# Nanobody variants against a RelE/ParE family toxin

The target is a type II toxin-antitoxin system RelE/ParE family toxin from Maribellus.

Target sequence: MKLYVLKIHPFAESELMDARKWYNFQKENLGDEFIREVEAKLKQIISNPHRFRKIRSDVRVAVLKRFPFSVVFSIAESHVEIYSFFHHSRNPKIWKRRTK

Starting nanobody, numbered sequentially along the chain: EVQLQASGGGLVQAGGSLRLSCAASGRTFSTRVMAWFRQAPGKEREFVTAIIPDGSRTSYTDSVKGRFTISRDNAKNTVYLEMNSLKPEDTAVYYCATPRFGLSAIVVSENSYGYWGQGTQVTVSS

Here is the predicted structure of the unmutated complex.
């Protein structure tokens, strides 16, 4: 059973930081709850990334339960590349530009 | 909040060994992935190795596999890098680092690391 390592796109890292900040501003500790759900989803992805639905060619999506976000990623030989922590109300073009 | 201090660098001849240490402040050390990066003159900083909180999983960049060993002592809040069979191309400033978020997955992207040590110079002469 192979566990992948993560490679997180700089814009995806910024999306994660911005979302955490925004949720913590809305309610005490809510951004931290958001990060915990992201962490749980990332663990699922690295354990079995192929179980998640393809939305294009090599791009897959994993949907969060409590928050309107998805993890947009691809699978490489030795790592999972995270393109976006994507808010569902935004234009998908923002992460499509980050893929090959 | 995490403060990191790397030490143990020096000058060594090719084929030699060094052991680097990285002391961390705070109780959160035991819950964090710890990593070593290195930066050779004129090059971008690159991932070398990382270890997950309980020490059960490590990852190494290909060029150091079989020669370098990462370990951690959570009681001492310290991560180690044992470097054997050193080559001139291992010459670099070595940095210990931990991710910005408390993710327990190993992350190789430099931009995911939010806390960095000062670095320690390793020089391997031919």
């Amino acid at each position: 059973m192979k566990l992948y390592v993560l490679k997180i796109h700089p814009f995806a890292e910024s999306e994660l930081m911005d979302a955490r900040k925004w949720y913590n501003f809305q309610k005490e500790n809510l951004g931290d709850e958001f990060i915990r759900e992201v962490e749980a989803k990332l663990k699922q992805i690295i354990s079995n990334p192929h179980r998640f639905r393809k939305i294009r060619s090599d791009v897959r999506v994993a949907v969060l339960k409590r928050f309107p976000f998805s993890v947009v990623f691809s699978i490489a030989e030795s790592h999972v590349e995270i393109y976006s922590f994507f808010h569902h109300s935004r234009n998908p073009k923002i992460w499509k530009r980050r893929t090959k | 909040e995490v403060q990191l201090q790397a030490s143990g660098g020096g000058l060594v001849q090719a084929g030699g060994s060094l052991r680097l240490s990285c002391a961390a402040s705070g109780r959160t050390f035991s819950t964090r992935v710890m990593a070593w990066f290195r930066q050779a003159p004129g090059k971008e900083r690159e991932f070398v190795t990382a270890i997950i909180p309980d020490g059960s999983r490590t990852s190494y960049t290909d060029s150091v596999k079989g020669r370098f060993t990462i370990s951690r002592d959570n009681a001492k809040n310290t991560v180690y890098l044992e470097m054997n069979s050193l080559k001139p191309e291992d010459t670099a400033v070595y940095y210990c680092a931990t991710p910005r978020f408390g993710l327990s997955a190993i992350v190789v992207s430099e931009n995911s690391y939010g806390y960095w040590g000062q670095g320690t110079q390793v020089t391997v002469s031919s």

All structures and mutational effects described here are computational predictions, not measurements.

## 1. G102R/S109M

In the binder's CDR3, Gly102 only grazes target Glu39, while Ser109 contacts target Lys7 and Ile8 and hydrogen-bonds to the Ile8 backbone. For this binder, G102R/S109M is predicted to hinder binding, and the starting design remains the baseline. Arg102 forms a backbone hydrogen bond to Glu39, but Met109 keeps only Lys7, and binder Leu103 loses Glu39. Removing the serine hydroxyl may be the cost, although neither mutation is isolated.

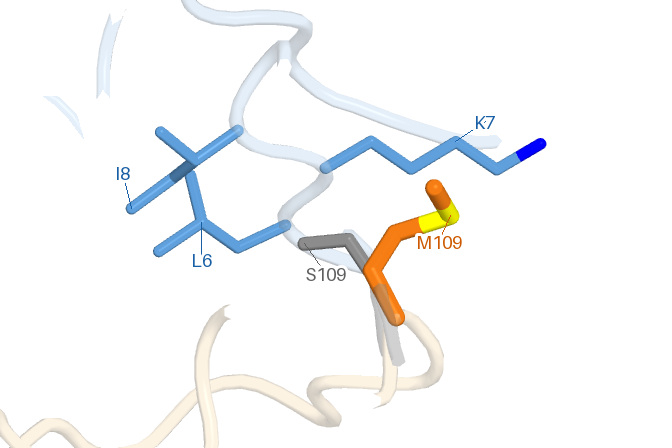
S109M beside target Leu6, Lys7 and Ile8, with the old side chain gray, the new one orange and target residues blue. Dashes in these pictures mark polar contacts in a single prediction; only those that persist from model to model count as bonds in the text.

## 2. N111S

Binder Asn111 hydrogen-bonds to the backbone of target Ile8 and contacts Pro10. Calculations indicate that N111S is neutral toward complex formation, so the baseline stands. The shorter serine keeps Pro10 but loses the hydrogen bond, which therefore seems dispensable.

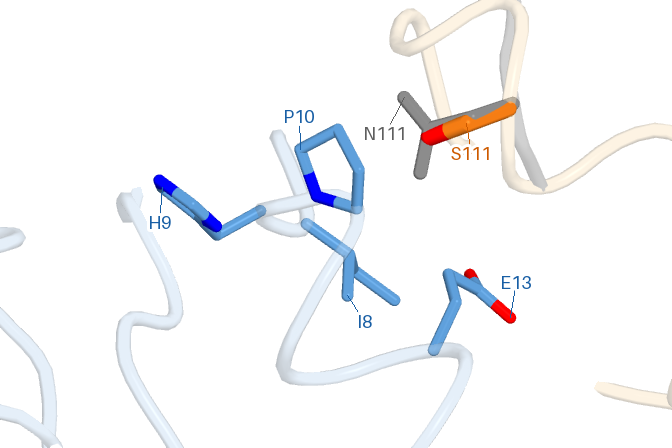
N111S near target Ile8, His9, Pro10 and Glu13.

## 3. M34I/L103F/N111S

Binder Met34, in CDR1, has no consistent target contact. Leu103 lies against target Glu39 and Leu42, and Asn111 engages Ile8 and Pro10. This variant is predicted to bind better and becomes the baseline. Phe103 adds Leu16, Ile35 and Val38, Ile34 stays off the interface, and Ser111 keeps only Pro10. Fuller coverage of a hydrophobic helical surface by the ring is a plausible explanation, though M34I may contribute.

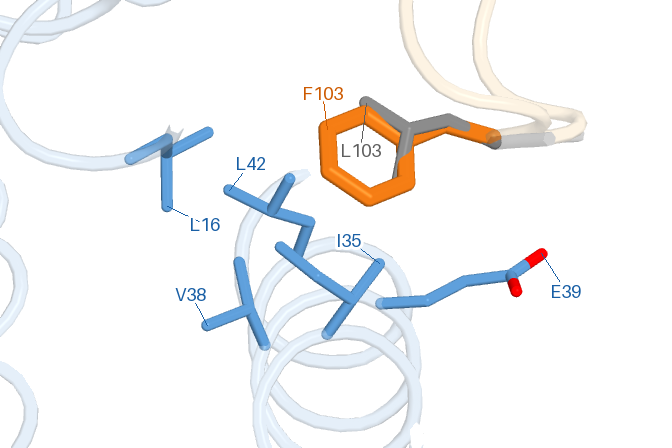
L103F among target Leu16, Ile35, Val38, Glu39 and Leu42.

## 4. F101Y/F103W/S111D

Binder Phe101 contacts target Leu16, Met17 and Ile35, Phe103 covers the adjoining hydrophobic patch, and Ser111 touches Pro10. The modelled interface after these mutations is plausibly as stable as before, and the baseline is retained. Tyr101 trades Met17 for Arg20, while Trp103 and Asp111 keep their predecessors' partners. Binder Ser104 gains a hydrogen bond to Glu39, and Ala105 reaches Ile46. The larger rings appear to fit without covering much new surface.

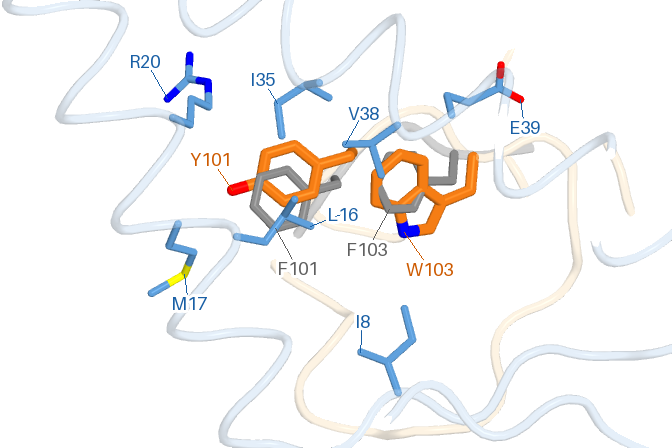
F103W and F101Y near target Leu16, Met17, Arg20, Ile35, Val38 and Glu39.

## 5. A105V

Binder Ala105 contacts Leu6 on the target's strand. A105V is predicted to help binding and is carried forward. Valine keeps Leu6 and reaches Lys43 and Ile46 on a target helix, probably filling space that alanine leaves empty. Nearby, binder Ser104 gains hydrogen bonds to Glu39 and Lys43, and Phe101 contacts Arg20.

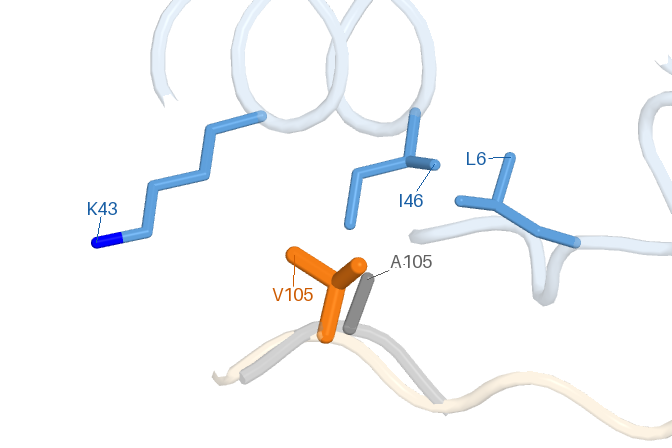
A105V beside target Leu6, Lys43 and Ile46.

## 6. S59D/S104G/V105D

Binder Ser59, in CDR2, brushes target Val5. Ser104 hydrogen-bonds to Glu39 and Lys43, and Val105 sits against Leu6, Lys43 and Ile46. Calculations indicate that this combination strongly disfavors complex formation, and it is discarded. The complex cannot be modelled reliably, so new contacts are unknown. Placing a carboxylate among hydrophobic residues and removing the Ser104 hydroxyl are both possible causes.

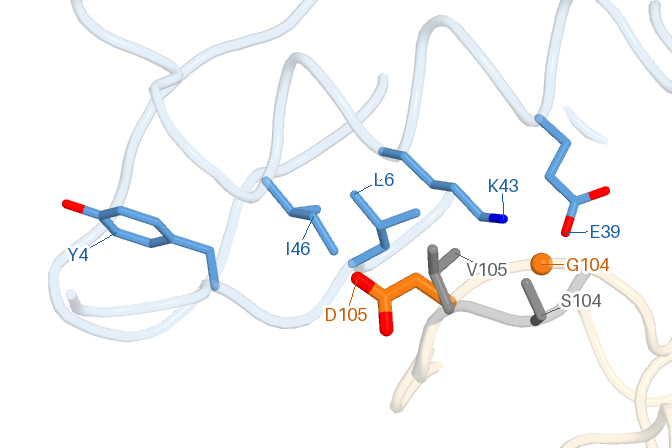
S104G and V105D, laid onto the baseline pose, near target Tyr4, Leu6, Glu39, Lys43 and Ile46.

## 7. R57Q/R100Q/F101I

Binder Arg57, in CDR2, contacts target Leu3. Arg100 forms a salt bridge with Glu13 and touches Met17, while Phe101 contacts Leu16, Met17, Arg20 and Ile35. Predicted binding is little changed, and the baseline stays. Gln57 keeps Leu3, Gln100 only skims Met17, and Ile101 loses just Arg20. The salt bridge seems expendable here, perhaps because the hydrophobic contacts largely persist.

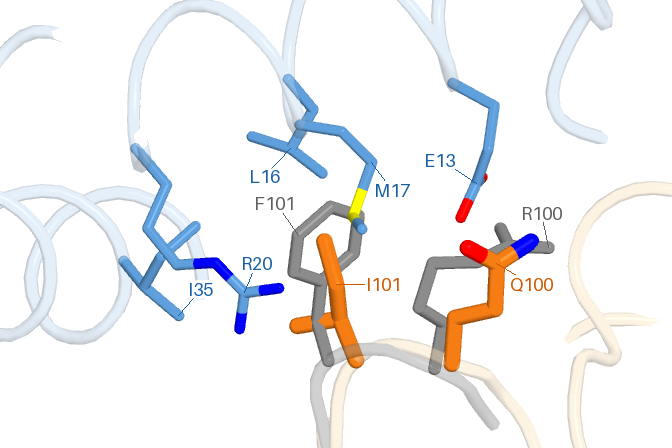
F101I and R100Q near target Glu13, Leu16, Met17, Arg20 and Ile35.

## 8. T28S

Binder Thr28, in CDR1, makes no lasting contact with the target. The modelled interface after T28S is about as stable as before, and the mutation is not kept. Ser28 is likewise away from the target. Binder Phe103 loses target Ile35, a shift with no evident link to this site.

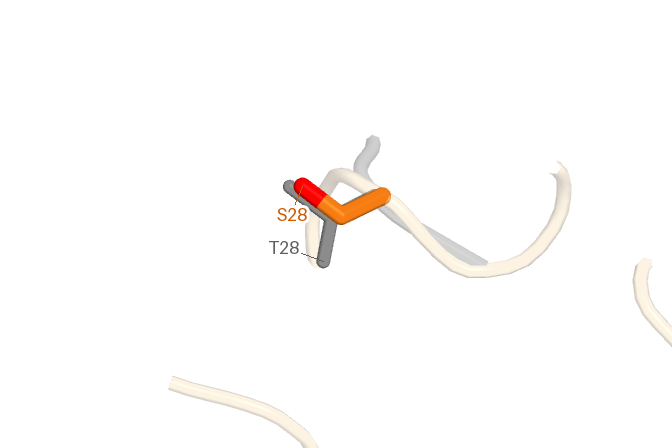
T28S, with no target residue close enough to be drawn.

## 9. G102L/V107I

Binder Gly102 lies at the edge of target Glu39, and Val107 contacts Leu6 and Ile8. The pair is predicted to be binding-neutral and is not adopted. Ile107 keeps both partners, and Leu102 reaches Leu16, Glu39 and Leu42. Binder Phe103 gains a backbone hydrogen bond to Glu39 but loses Leu16 and Ile35, while Arg100 loses Met17. Packing appears to be redistributed rather than increased.

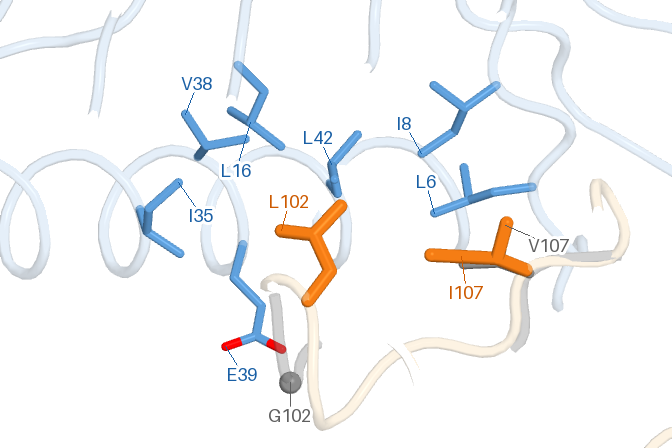
G102L and V107I near target Leu6, Ile8, Leu16, Ile35, Glu39 and Leu42.

## 10. S104D/I106T/S111Y

Binder Ser104 hydrogen-bonds to target Glu39 and Lys43. Ile106 contacts Val5 and pairs backbone to backbone with Leu6, and Ser111 touches Pro10. Calculations indicate that these mutations disfavor complex formation, so the baseline holds. Asp104 keeps the backbone bond to Glu39, loses the side-chain one and forms a salt bridge with Lys43. Thr106 and Tyr111 retain the earlier partners, and the contacts do not clearly explain the decline.

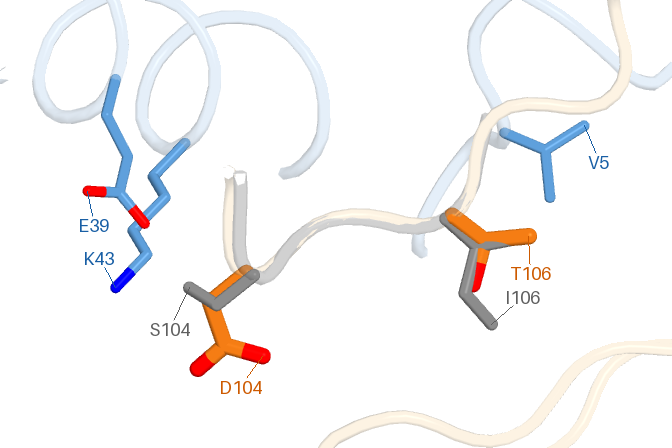
S104D and I106T beside target Val5, Glu39 and Lys43.

## 11. R57F/P99L

Binder Arg57 rests against target Leu3, while Pro99, in CDR3, has no persistent target contact. This variant is expected to bind better and becomes the baseline. Phe57 covers both Leu3 and Val5, nonpolar residues that plausibly suit a ring. Leu99 stays off the target, but binder Arg100 and Phe101 gain packing against Glu13, and Val105 loses Leu6. Replacing proline may let the loop settle differently, so either mutation could be responsible.

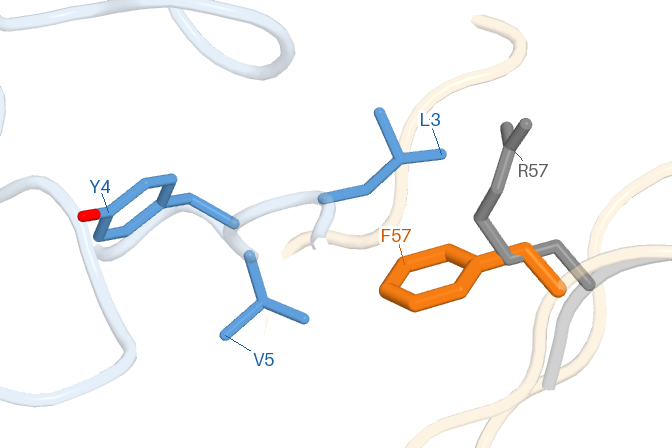
R57F beside target Leu3, Tyr4 and Val5.

## 12. G102L/F103Q

Binder Gly102 makes marginal contact with target Glu39, and Phe103 spans Leu16, Ile35, Val38, Glu39 and Leu42. The modelled interface is plausibly as stable after G102L/F103Q, and the baseline is unchanged. Gln103 makes only a backbone hydrogen bond to Glu39, while Leu102 contacts Glu39 and Leu42. Binder Val105 regains Leu6, and Arg100 loses packing against Glu13 and Met17. Leucine may partly substitute for the missing ring.

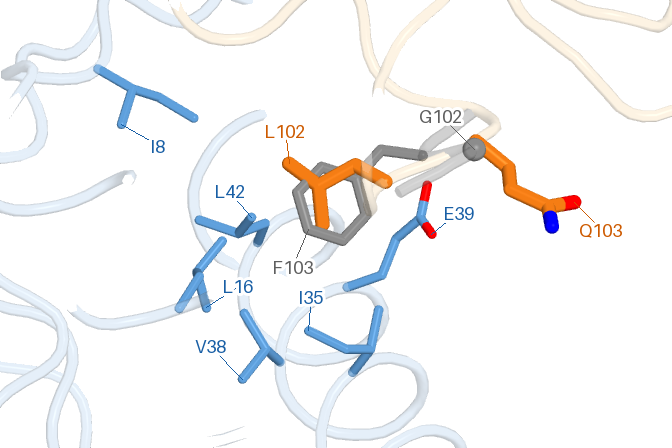
F103Q and G102L near target Ile8, Leu16, Ile35, Val38, Glu39 and Leu42.

## 13. R100S/F101V/S112R

Binder Arg100 contacts target Met17 and forms the Glu13 salt bridge. Phe101 touches Glu13, Leu16, Met17, Arg20 and Ile35, and Ser112 hydrogen-bonds to Glu13. These mutations are predicted to hinder binding severely and are dropped. Ser100 leaves the interface, Val101 keeps only Met17, and binder Ser109 loses Lys7. Arg112 contacts Ile8 and forms its own salt bridge with Glu13, apparently without compensating. Since glutamine and isoleucine were tolerated at 100 and 101, the shorter replacements may leave too much helix uncovered.

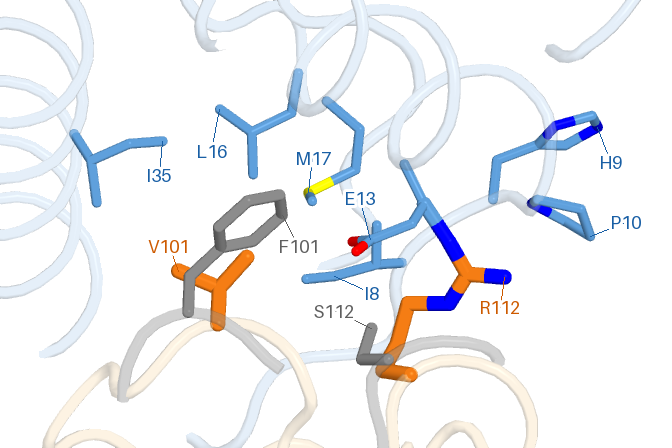
F101V and S112R near target Ile8, Pro10, Glu13, Leu16, Met17 and Ile35.

## 14. F103L/S111N

Binder Phe103 covers the patch around target Leu16 and Val38, while Ser111 now only brushes Ile8, Pro10 and Glu13. Calculations indicate that restoring both starting residues is neutral toward complex formation, and the baseline is kept. Leu103 contacts only Glu39, and binder Arg100 loses packing against Glu13. Asn111 regains Pro10 and the hydrogen bond to the Ile8 backbone. The ring thus seems unnecessary in this background, which tempers the interpretation of variant 3.

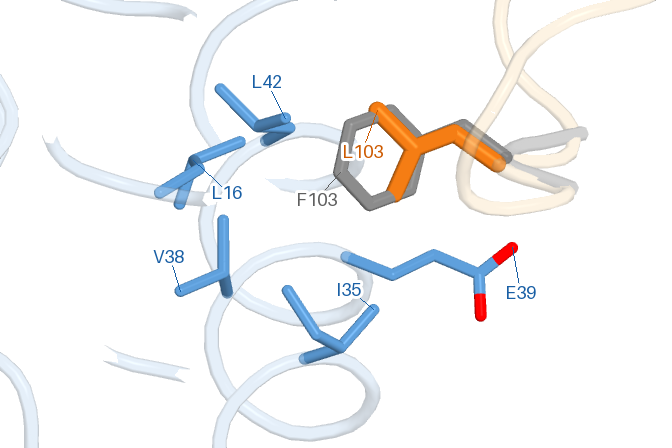
F103L among target Leu16, Ile35, Val38, Glu39 and Leu42.

## 15. F101Y/V108T

Binder Phe101 lies across target Glu13, Leu16, Met17, Arg20 and Ile35. Val108 contacts Val5 and Lys7 and pairs with the Leu6 backbone. The variant is predicted to bind comparably and does not replace the baseline. Tyr101 loses Glu13 and Met17, while Thr108 loses Lys7 but adds a second hydrogen bond to the Leu6 backbone. Binder Ser109 gains packing against Ile8, whereas Arg100 loses it against Glu13 and Phe103 against Val38. These exchanges may roughly cancel.

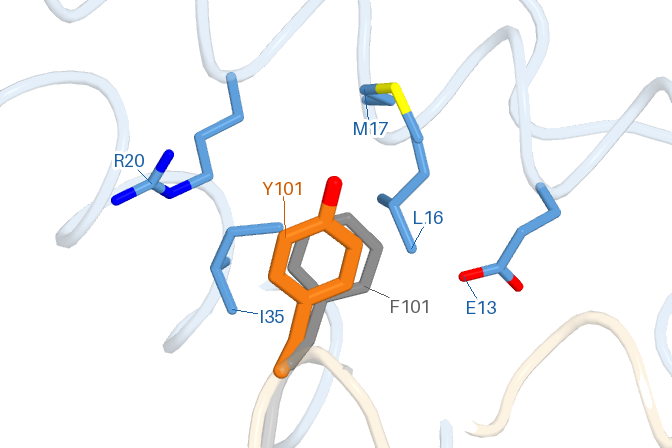
F101Y near target Glu13, Leu16, Met17, Arg20 and Ile35.

## 16. S104D

Binder Ser104 hydrogen-bonds to target Glu39 and Lys43. With S104D alone, the modelled interface is about equally stable, so serine stays. Asp104 keeps the backbone bond to Glu39 and forms a salt bridge with Lys43, while binder Val105 regains Leu6. The new charge pair may merely offset the lost side-chain bond to Glu39. This points toward I106T or S111Y as the liability in variant 10, although the baseline differs.

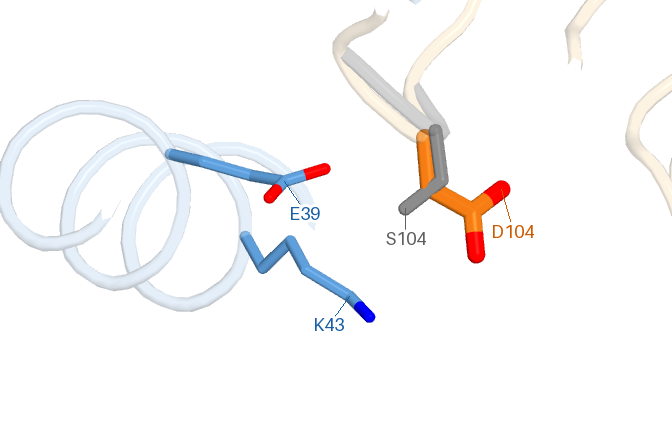
S104D beside target Glu39 and Lys43.

## 17. R100I/F103W/S109I

Binder Arg100 engages target Glu13 and Met17, and Phe103 occupies the hydrophobic helical patch. Ser109 touches Lys7 and hydrogen-bonds to the Ile8 backbone. The combination is predicted to hinder binding and is not kept. Trp103 preserves the ring's contacts and adds a hydrogen bond to the Ile35 backbone. Ile100 keeps only Met17, Ile109 keeps only Lys7, and binder Phe101 loses Glu13. As in variant 1, losing the Ser109 hydroxyl is a plausible cause, though the broken salt bridge may contribute.

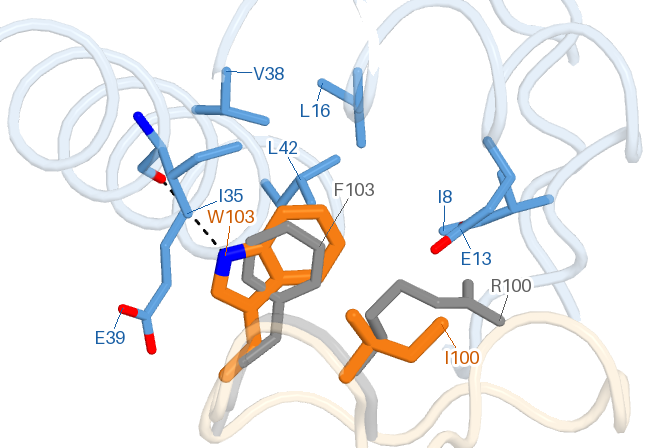
F103W and R100I near target Glu13, Leu16, Ile35, Val38, Glu39 and Leu42.

## 18. F57S/F103H/V107A

Binder Phe57 covers target Leu3 and Val5, Phe103 lies on the helical patch, and Val107 contacts Leu6 and Ile8. Calculations indicate that these mutations strongly disfavor complex formation, leaving the baseline in place. Ser57 disengages, His103 only hydrogen-bonds to Glu39, and Ala107 scarcely reaches its partners. Binder Arg100 and Phe101 lose Glu13, salt bridge included, while Ser104 gains packing against Lys43 and Val105 against Leu6. Stripping hydrophobic contact from three sites at once probably explains the decline.

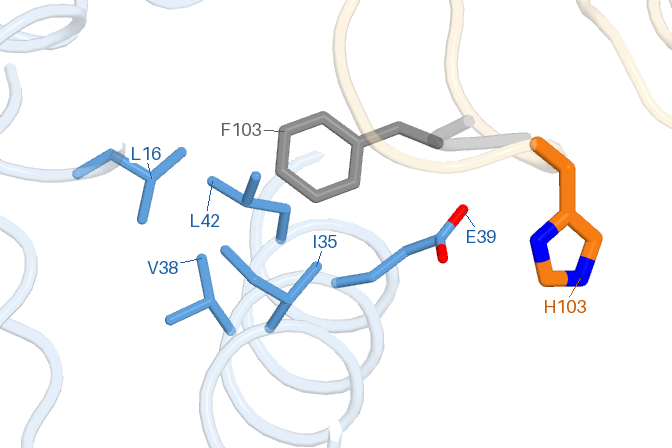
F103H among target Leu16, Ile35, Val38, Glu39 and Leu42.

## Final design and target preferences

The best design is variant 11, which carries M34I/R57F/P99L/L103F/A105V/N111S. Its interface is modelled with confidence, and it is predicted to bind far better than the starting nanobody.

Final sequence: EVQLQASGGGLVQAGGSLRLSCAASGRTFSTRVIAWFRQAPGKEREFVTAIIPDGSFTSYTDSVKGRFTISRDNAKNTVYLEMNSLKPEDTAVYYCATLRFGFSVIVVSESSYGYWGQGTQVTVSS

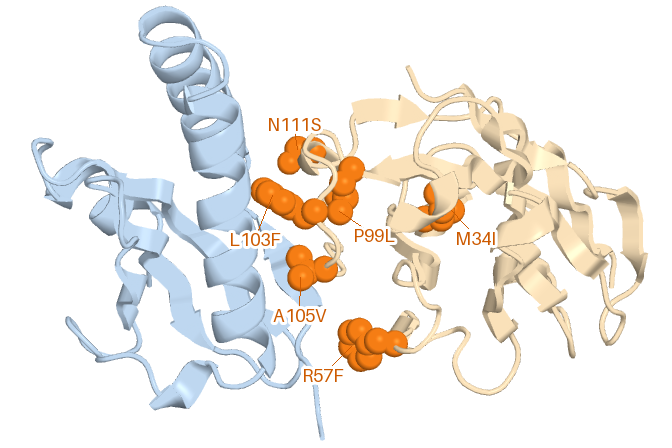
The final complex, with the target pale blue, the binder pale orange and side chains that differ from the start as orange spheres.

The predictions favor a CDR3 that pairs with the target's strand while covering the neighboring helices. Binder Ile106 and Val108 hold the Leu6 backbone, and position 107 suits valine or isoleucine against Leu6 and Ile8. Serine is preferred at 109, where it bonds to the Ile8 backbone. Valine at 105, reaching target Lys43 and Ile46, is the only gain isolated to one mutation.

On the helices, the predictions favor a sizeable hydrophobic residue at binder position 101 and a polar partner for target Lys43 at 104. Phenylalanine at 103 and, in CDR2, at 57 each accompanies a gain, although 103 accepts several alternatives. Binder Arg100 and Ser112 engage target Glu13, but the salt bridge is not always needed.

The predictions argue against nonpolar residues at 109, a charge at 105, short side chains at both 100 and 101, and removal of several hydrophobic contacts together. Each of these cautions rests on variants with multiple mutations.